Client: The target is the molybdopterin synthase sulfur carrier subunit from Robiginitomaculum sp.: MQDITIQLFGAFRPLGATMALQVPKGASVHDVRAAFADNLPKDLHDLLEVSRFADERAVLAENAIVVENSKLAVLPPVSGG

The starting nanobody, numbered sequentially along its chain, is: QVQLVESGGGLVQAGGSLRLSCTASGRTSGIELMAWFRQAPGKERDRVSAIYVEIGLTWYHDSVKGRFTISRDNAKNTVYLQMNSLKPEDTAVYYCAADVWDYDAYRYVYDYWGQGTQVTVSS

The predicted pose of the binder on its target:
Amino acid sequence: MQDITIQLFGAFRPLGATMALQVPKGASVHDVRAAFADNLPKDLHDLLEVSRFADERAVLAENAIVVENSKLAVLPPVSGG
Amino acid sequence: QVQLVESGGGLVQAGGSLRLSCTASGRTSGIELMAWFRQAPGKERDRVSAIYVEIGLTWYHDSVKGRFTISRDNAKNTVYLQMNSLKPEDTAVYYCAADVWDYDAYRYVYDYWGQGTQVTVSS
């Protein structure tokens, strides 16, 4: 298992500024999304489905592999403007 | 409320450079994303660049990649757009915008916009 931290944005922020998760070594962003979903109220699951994960450099593909102590963010869709 | 004030526009020769600034004031703690838009006459307003102010992730429209750089100074609540290798097609009014999450309404309820600053690039 490895530790990751996700910075929370938008509707996720009332859960805290960040959320710490443990995921298997070699976990993908898809796996992180699933682990994050397990820690969310059900009413936020639709928002999570349209949200993206990113690090400091890029929005990450679902198959991208996360490494220990990654600084990630979960980004809800921005408004259309 | 959030107020945005742009500066740094002007007239410049093709190939030249300008630096735009946008300073946010008021209830700025909720700002998550700041962006630069531009609107040329007769065209729709387009997003040129954006930055997530706390994580530092940036985005650029393909037409400006490699020429424009967005950056931030969070201590001053200011973002910058460094515009290099300017072309006549970069001529537009440039607007700063900020997205703010409304915790009471549980949604993004405001897009804040500056008044715009004119950038004119002559050949």

Where does it sit?

Consultant: On target loops carrying F9 to A11, D55 to V59 and P76 to S79, beside strand residue L75 and helical R13, P14 and L47. All structures and binding effects here are inferred by computation, not observed.

Client: Take Y52M+E54T in CDR2. Y52 packs against target F9 and L75, while E54 grazes Q7.

Consultant: Predicted binding is weaker than for the parent, our best design so far. No reliable pose emerges. Methionine may cover that hydrophobic patch less well than a ring, but either change could be responsible.

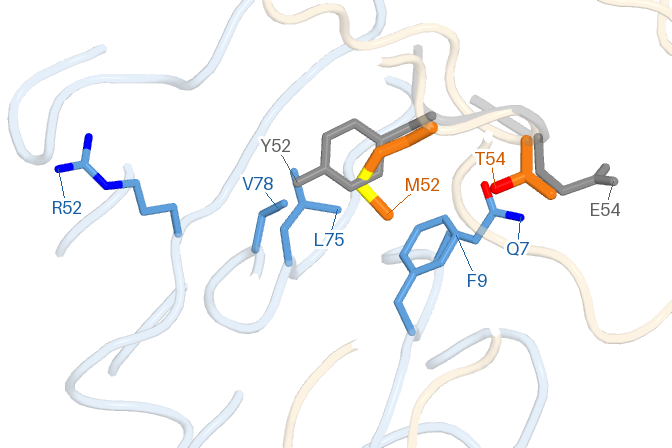
Y52M+E54T near target Q7, F9 and L75, with old side chains gray, new ones orange and target residues blue. The close-ups each come from a single predicted structure, whose polar contacts are dashed; only those that persist from model to model count as bonds in the text.

Client: And W101M? This CDR3 tryptophan lies on target G10 and A11.

Consultant: It scores below the parent, with an uncertain pose. Such small residues leave backbone exposed, which a broad, flat ring probably covers better.

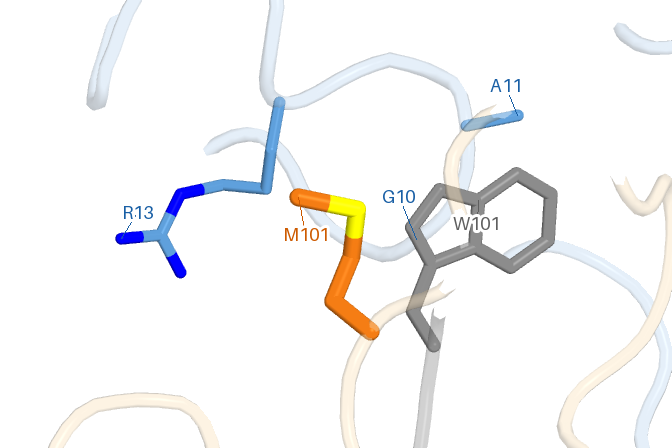
W101M beside target G10, A11 and R13.

Client: What about E32M+Y52F? E32, in CDR1, touches target F9, hydrogen-bonds to G10's backbone and forms a salt bridge with R13.

Consultant: The pair is computed to be unfavorable, and its placement is unclear. Methionine cannot reproduce those polar bonds, though losing Y52's hydroxyl may also matter.

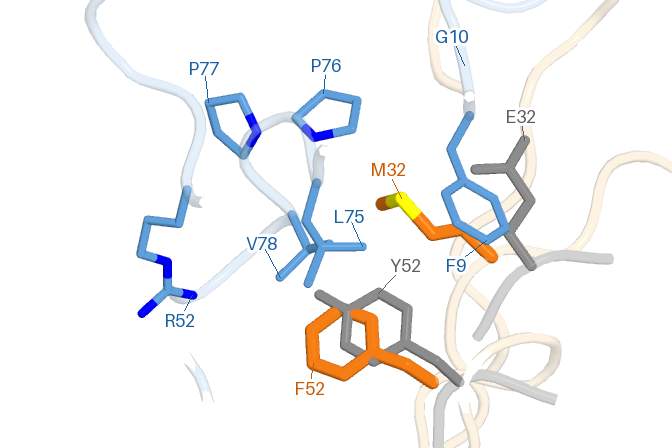
E32M+Y52F near target F9, G10 and L75.

Client: Y52W+Y103F? Y103, in CDR3, rests against target R13 and P14.

Consultant: Predicted binding is essentially unchanged, so the parent stays. W52 keeps target F9 and L75 and adds V78, while F103 retains only P14. Binder E54 also reaches F9, and binder Y108 makes a backbone hydrogen bond with S79. Gains and losses may cancel.

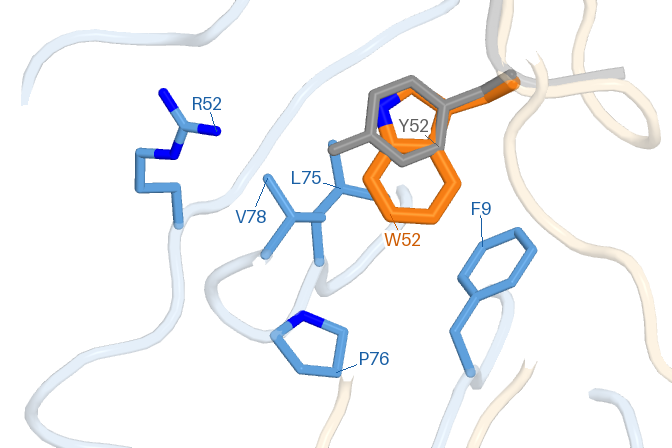
Y52W beside target F9, L75 and V78.

Client: L57M alters a CDR2 leucine lying against target R57 and A58.

Consultant: That mutant is predicted to bind more weakly and has no dependable pose. Branched leucine may fit this loop better than flexible methionine.

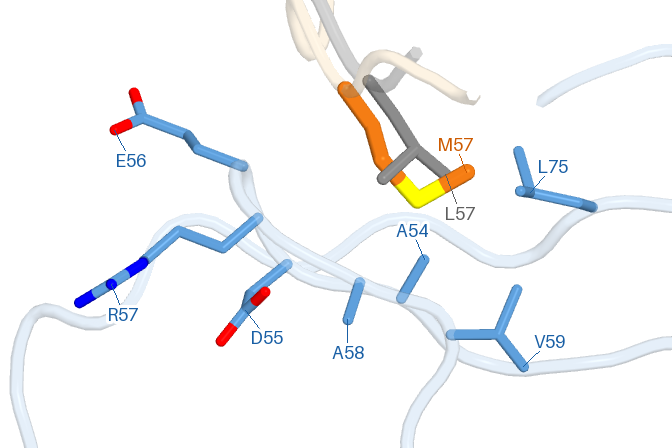
L57M beside target R57 and A58.

Client: I31V+D99I? I31, in CDR1, has no steady contact, and D99, in CDR3, just brushes target V78.

Consultant: It scores above the parent and replaces it. Neither new residue holds a contact, but binder I55 gains target F9, and W101 gains L47. The loops may settle differently, though neither change can be credited alone.

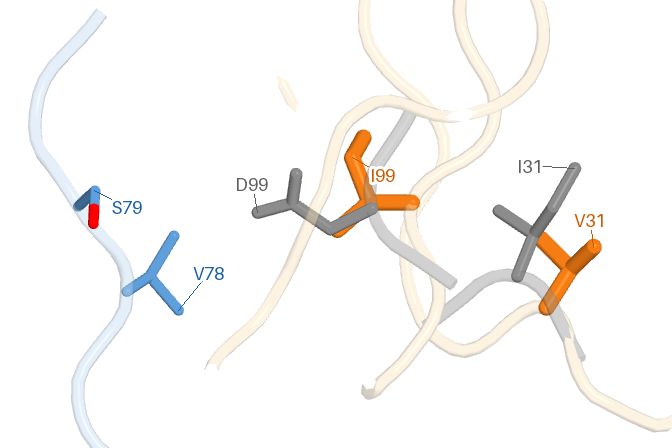
I31V+D99I with target V78 and S79.

Client: Y110D affects a CDR3 tyrosine that hydrogen-bonds to the backbone of target S79.

Consultant: Predicted binding is much stronger, making this the parent. D110 has no lasting target contact, and binder I55 loses target D55 and E56. The contacts don't explain the gain.

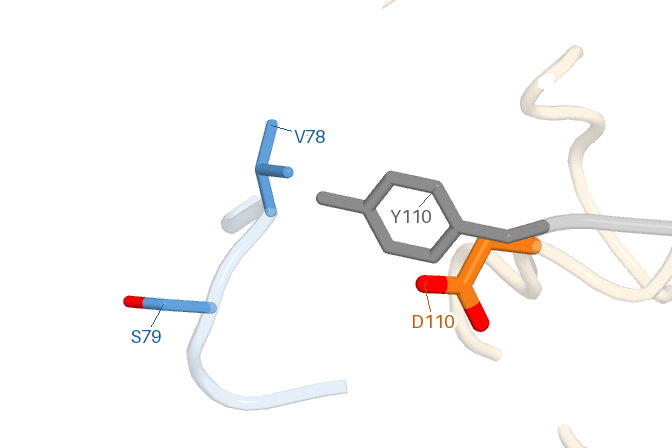
Y110D near target V78 and S79.

Client: R107Q+Y108N, also in CDR3? R107 has no stable partner, while Y108 lies along target P76, P77 and V78.

Consultant: It scores far below the parent, without a trustworthy pose. Aromatic rings pack well against prolines, so the small, polar asparagine is my main suspect.

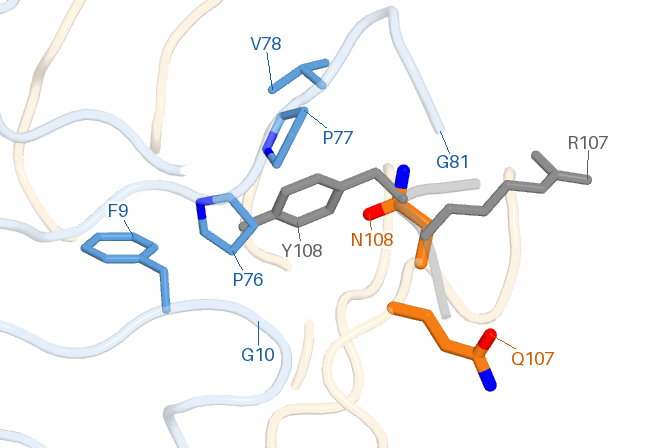
R107Q+Y108N laid onto the parent's pose, near target P76, P77 and V78.

Client: Y52R+R107N changes the ring on target F9 and L75, plus that unpartnered arginine.

Consultant: The mutant is predicted to bind far more weakly, and its position is unresolved. A charge probably suits that hydrophobic patch poorly, although R107N could contribute.

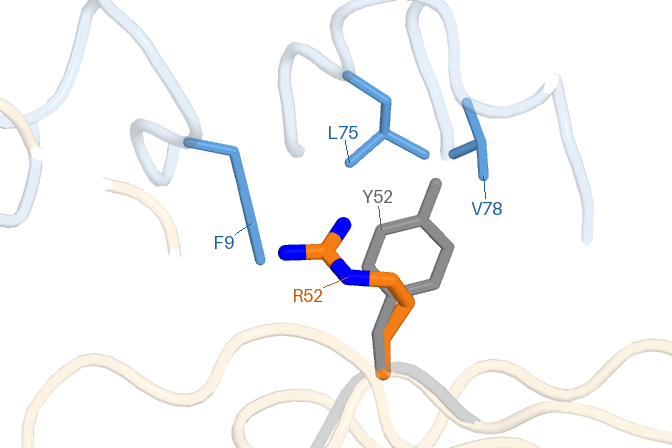
Y52R laid onto the parent's pose, beside target F9, L75 and V78.

Client: And D104A, at a CDR3 position without steady target contact?

Consultant: It scores level with the parent and is not kept. Alanine makes no contact either, so this charge seems dispensable.

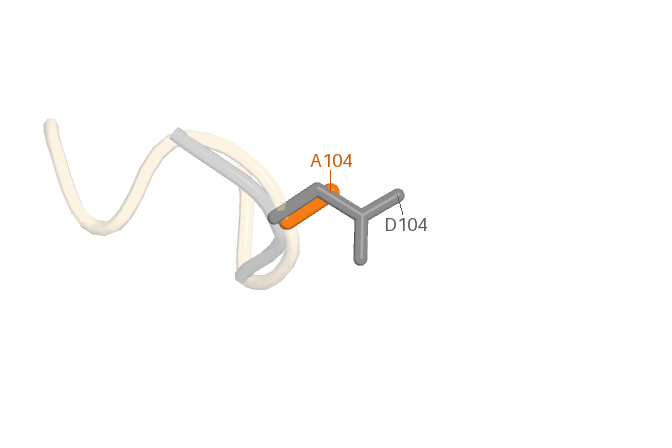
D104A, with no target residue close enough to draw.

Client: E54S+Y108F? E54 skims target Q7, and Y108 covers P76 to V78.

Consultant: This is computed to be strongly unfavorable. Yet S54 hydrogen-bonds to target Q7, and F108 packs against F9, G10, P76 and V78, with backbone hydrogen bonds to P77 and S79. Meanwhile, binder Y103 loses P14 and a hydrogen bond it has in the parent to G10's backbone. CDR3 may shift at a cost, through either change.

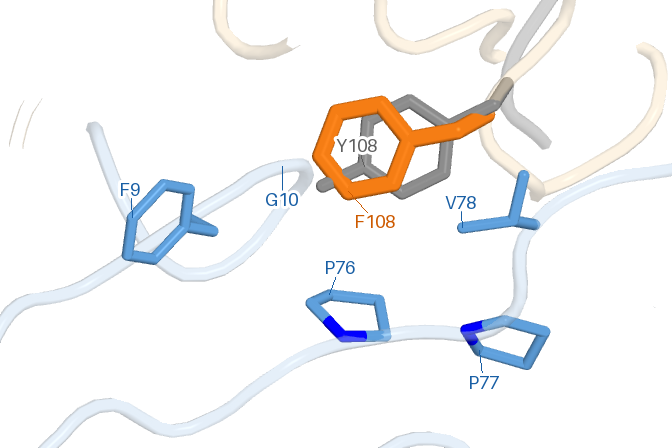
Y108F among target F9, G10, P76, P77 and V78.

Client: D104A+D111G? Neither CDR3 aspartate contacts the target steadily.

Consultant: Predicted binding is stronger, and the mutant becomes the parent. Neither replacement gains a contact. Since D104A alone is neutral, D111G probably supplies the benefit, at least in this pairing, perhaps through loop flexibility or charge.

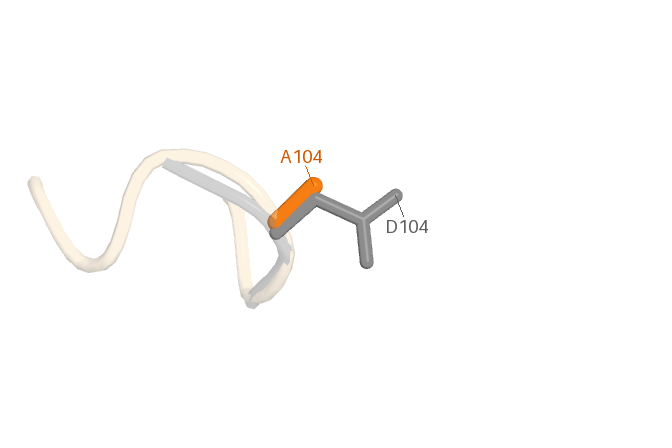
D104A, with no target residue within drawing range.

Client: Y103F+Y106F removes two CDR3 hydroxyls. Y103 bonds to target G10's backbone and touches A11 and P14, while Y106 touches A11 and L47.

Consultant: The mutant scores about the same, so the parent stands. Both rings keep their packing and only the hydrogen bond goes, suggesting that the rings matter more than the hydroxyls.

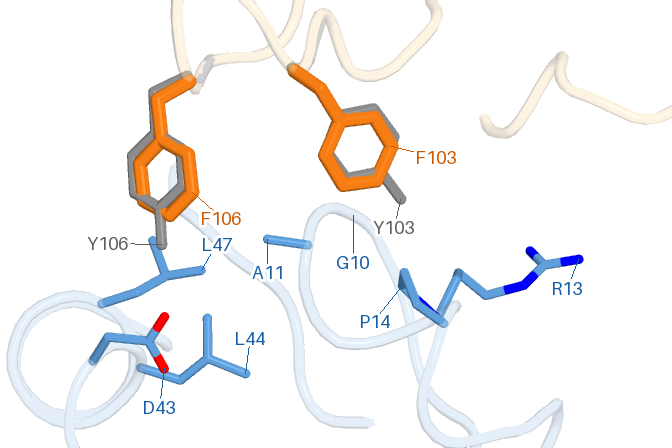
Y103F+Y106F near target G10, A11, P14 and L47.

Client: G30S? That CDR1 glycine has no regular target partner.

Consultant: The change is computed to be roughly neutral and is left out. Serine only grazes target R13, apparently too lightly to matter.

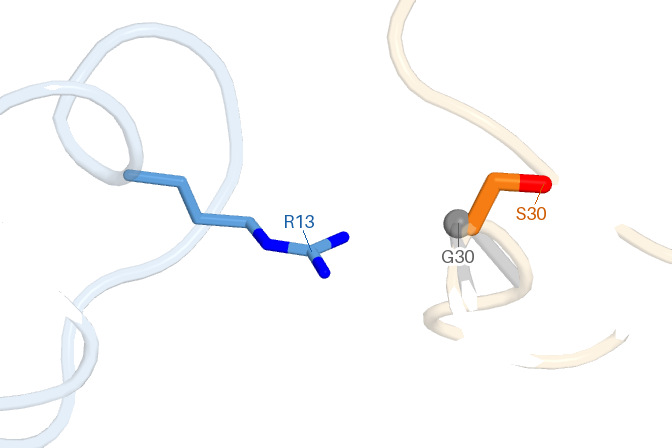
G30S near target R13.

Client: And G30S+L33S? L33, also in CDR1, packs against target V78.

Consultant: Predicted binding is far weaker, with no convincing pose. G30S alone is tolerated, which points to L33S. Serine is probably too small and polar to cover the valine.

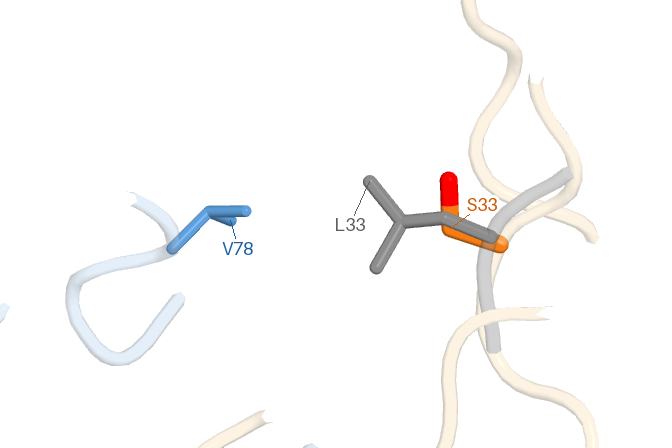
L33S beside target V78.

Client: Y52M+I55K? Both CDR2 residues touch target F9, and Y52 also meets L75.

Consultant: It scores far below the parent and cannot be placed reliably. Losing a ring and adding a charge could each spoil the hydrophobic packing around F9.

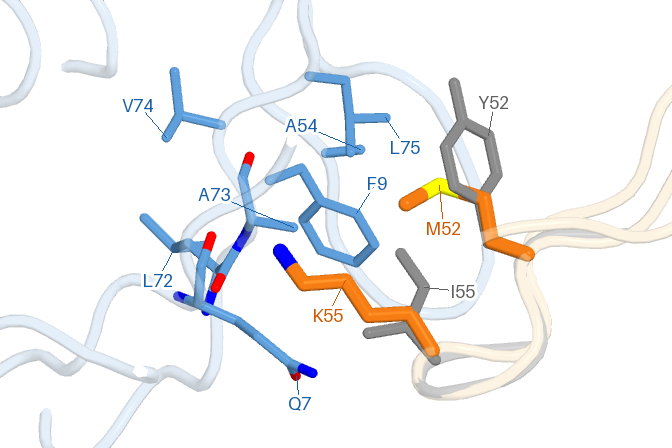
Y52M+I55K laid onto the parent's pose, near target F9 and L75.

Client: What does Y108R do to the residue covering target P76, P77 and V78?

Consultant: It is predicted to bind much more weakly, and the pose is uncertain. This single change shows the position is sensitive. A flexible, charged chain probably cannot replace tyrosine on that nonpolar stretch.

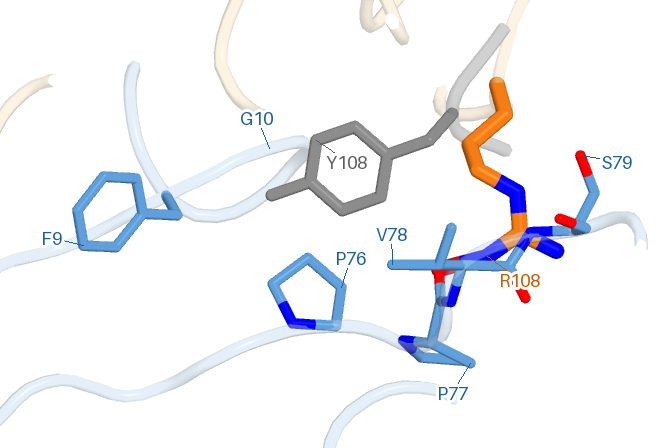
Y108R beside target P76, P77 and V78.

Client: E32Y+I55W? Both old residues touch target F9, and E32 still bonds to G10's backbone.

Consultant: The pair is computed to be highly unfavorable, leaving no credible pose. Two bulky rings may crowd F9, or losing the glutamate's hydrogen bond may hurt.

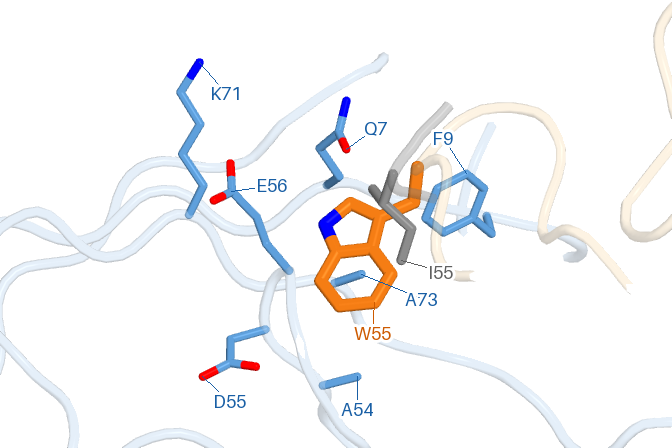
I55W near target Q7, F9 and A54.

Client: Which design is best overall?

Consultant: The one carrying I31V+D99I+D104A+Y110D+D111G, predicted to bind far more tightly than the start, with a confidently modelled interface: QVQLVESGGGLVQAGGSLRLSCTASGRTSGVELMAWFRQAPGKERDRVSAIYVEIGLTWYHDSVKGRFTISRDNAKNTVYLQMNSLKPEDTAVYYCAAIVWDYAAYRYVDGYWGQGTQVTVSS

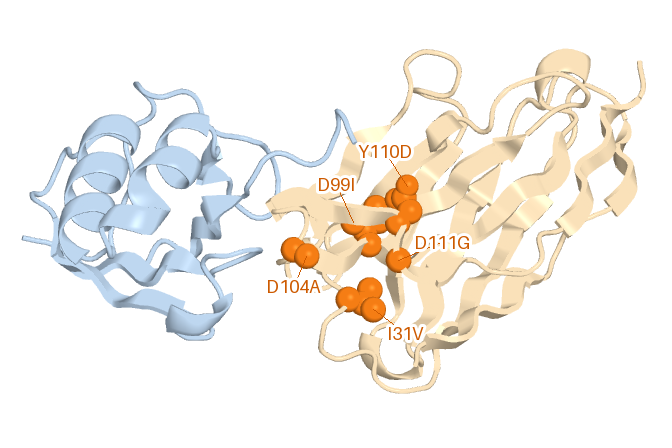
The final complex, with the target pale blue, the binder pale orange and changed side chains as orange spheres.

Client: So what does this target want from a binder?

Consultant: The predictions favor aromatic and aliphatic cover for its nonpolar surface. Keep binder W101 over target G10, A11, L47 and P76, and Y108 along P76 to V78. Keep rings at binder 103 and 106 around target A11, P14 and L47, where phenylalanine also serves. Binder 52 appears to suit tyrosine or tryptophan against target F9 and L75, though it is only changed in pairs.

Around those rings, the predictions favor binder L33 on target V78, L57 on R57 and A58, I55 on F9, and E32 bonding to G10's backbone, with less direct evidence for the last two.

Avoid charged or small polar residues on the hydrophobic patches, and methionine at binder 57 or 101. The predicted gains come from positions left without steady target contact, notably D110, so preserve the packing residues and explore their neighbors. Extra contacts alone do not ensure stronger predicted binding.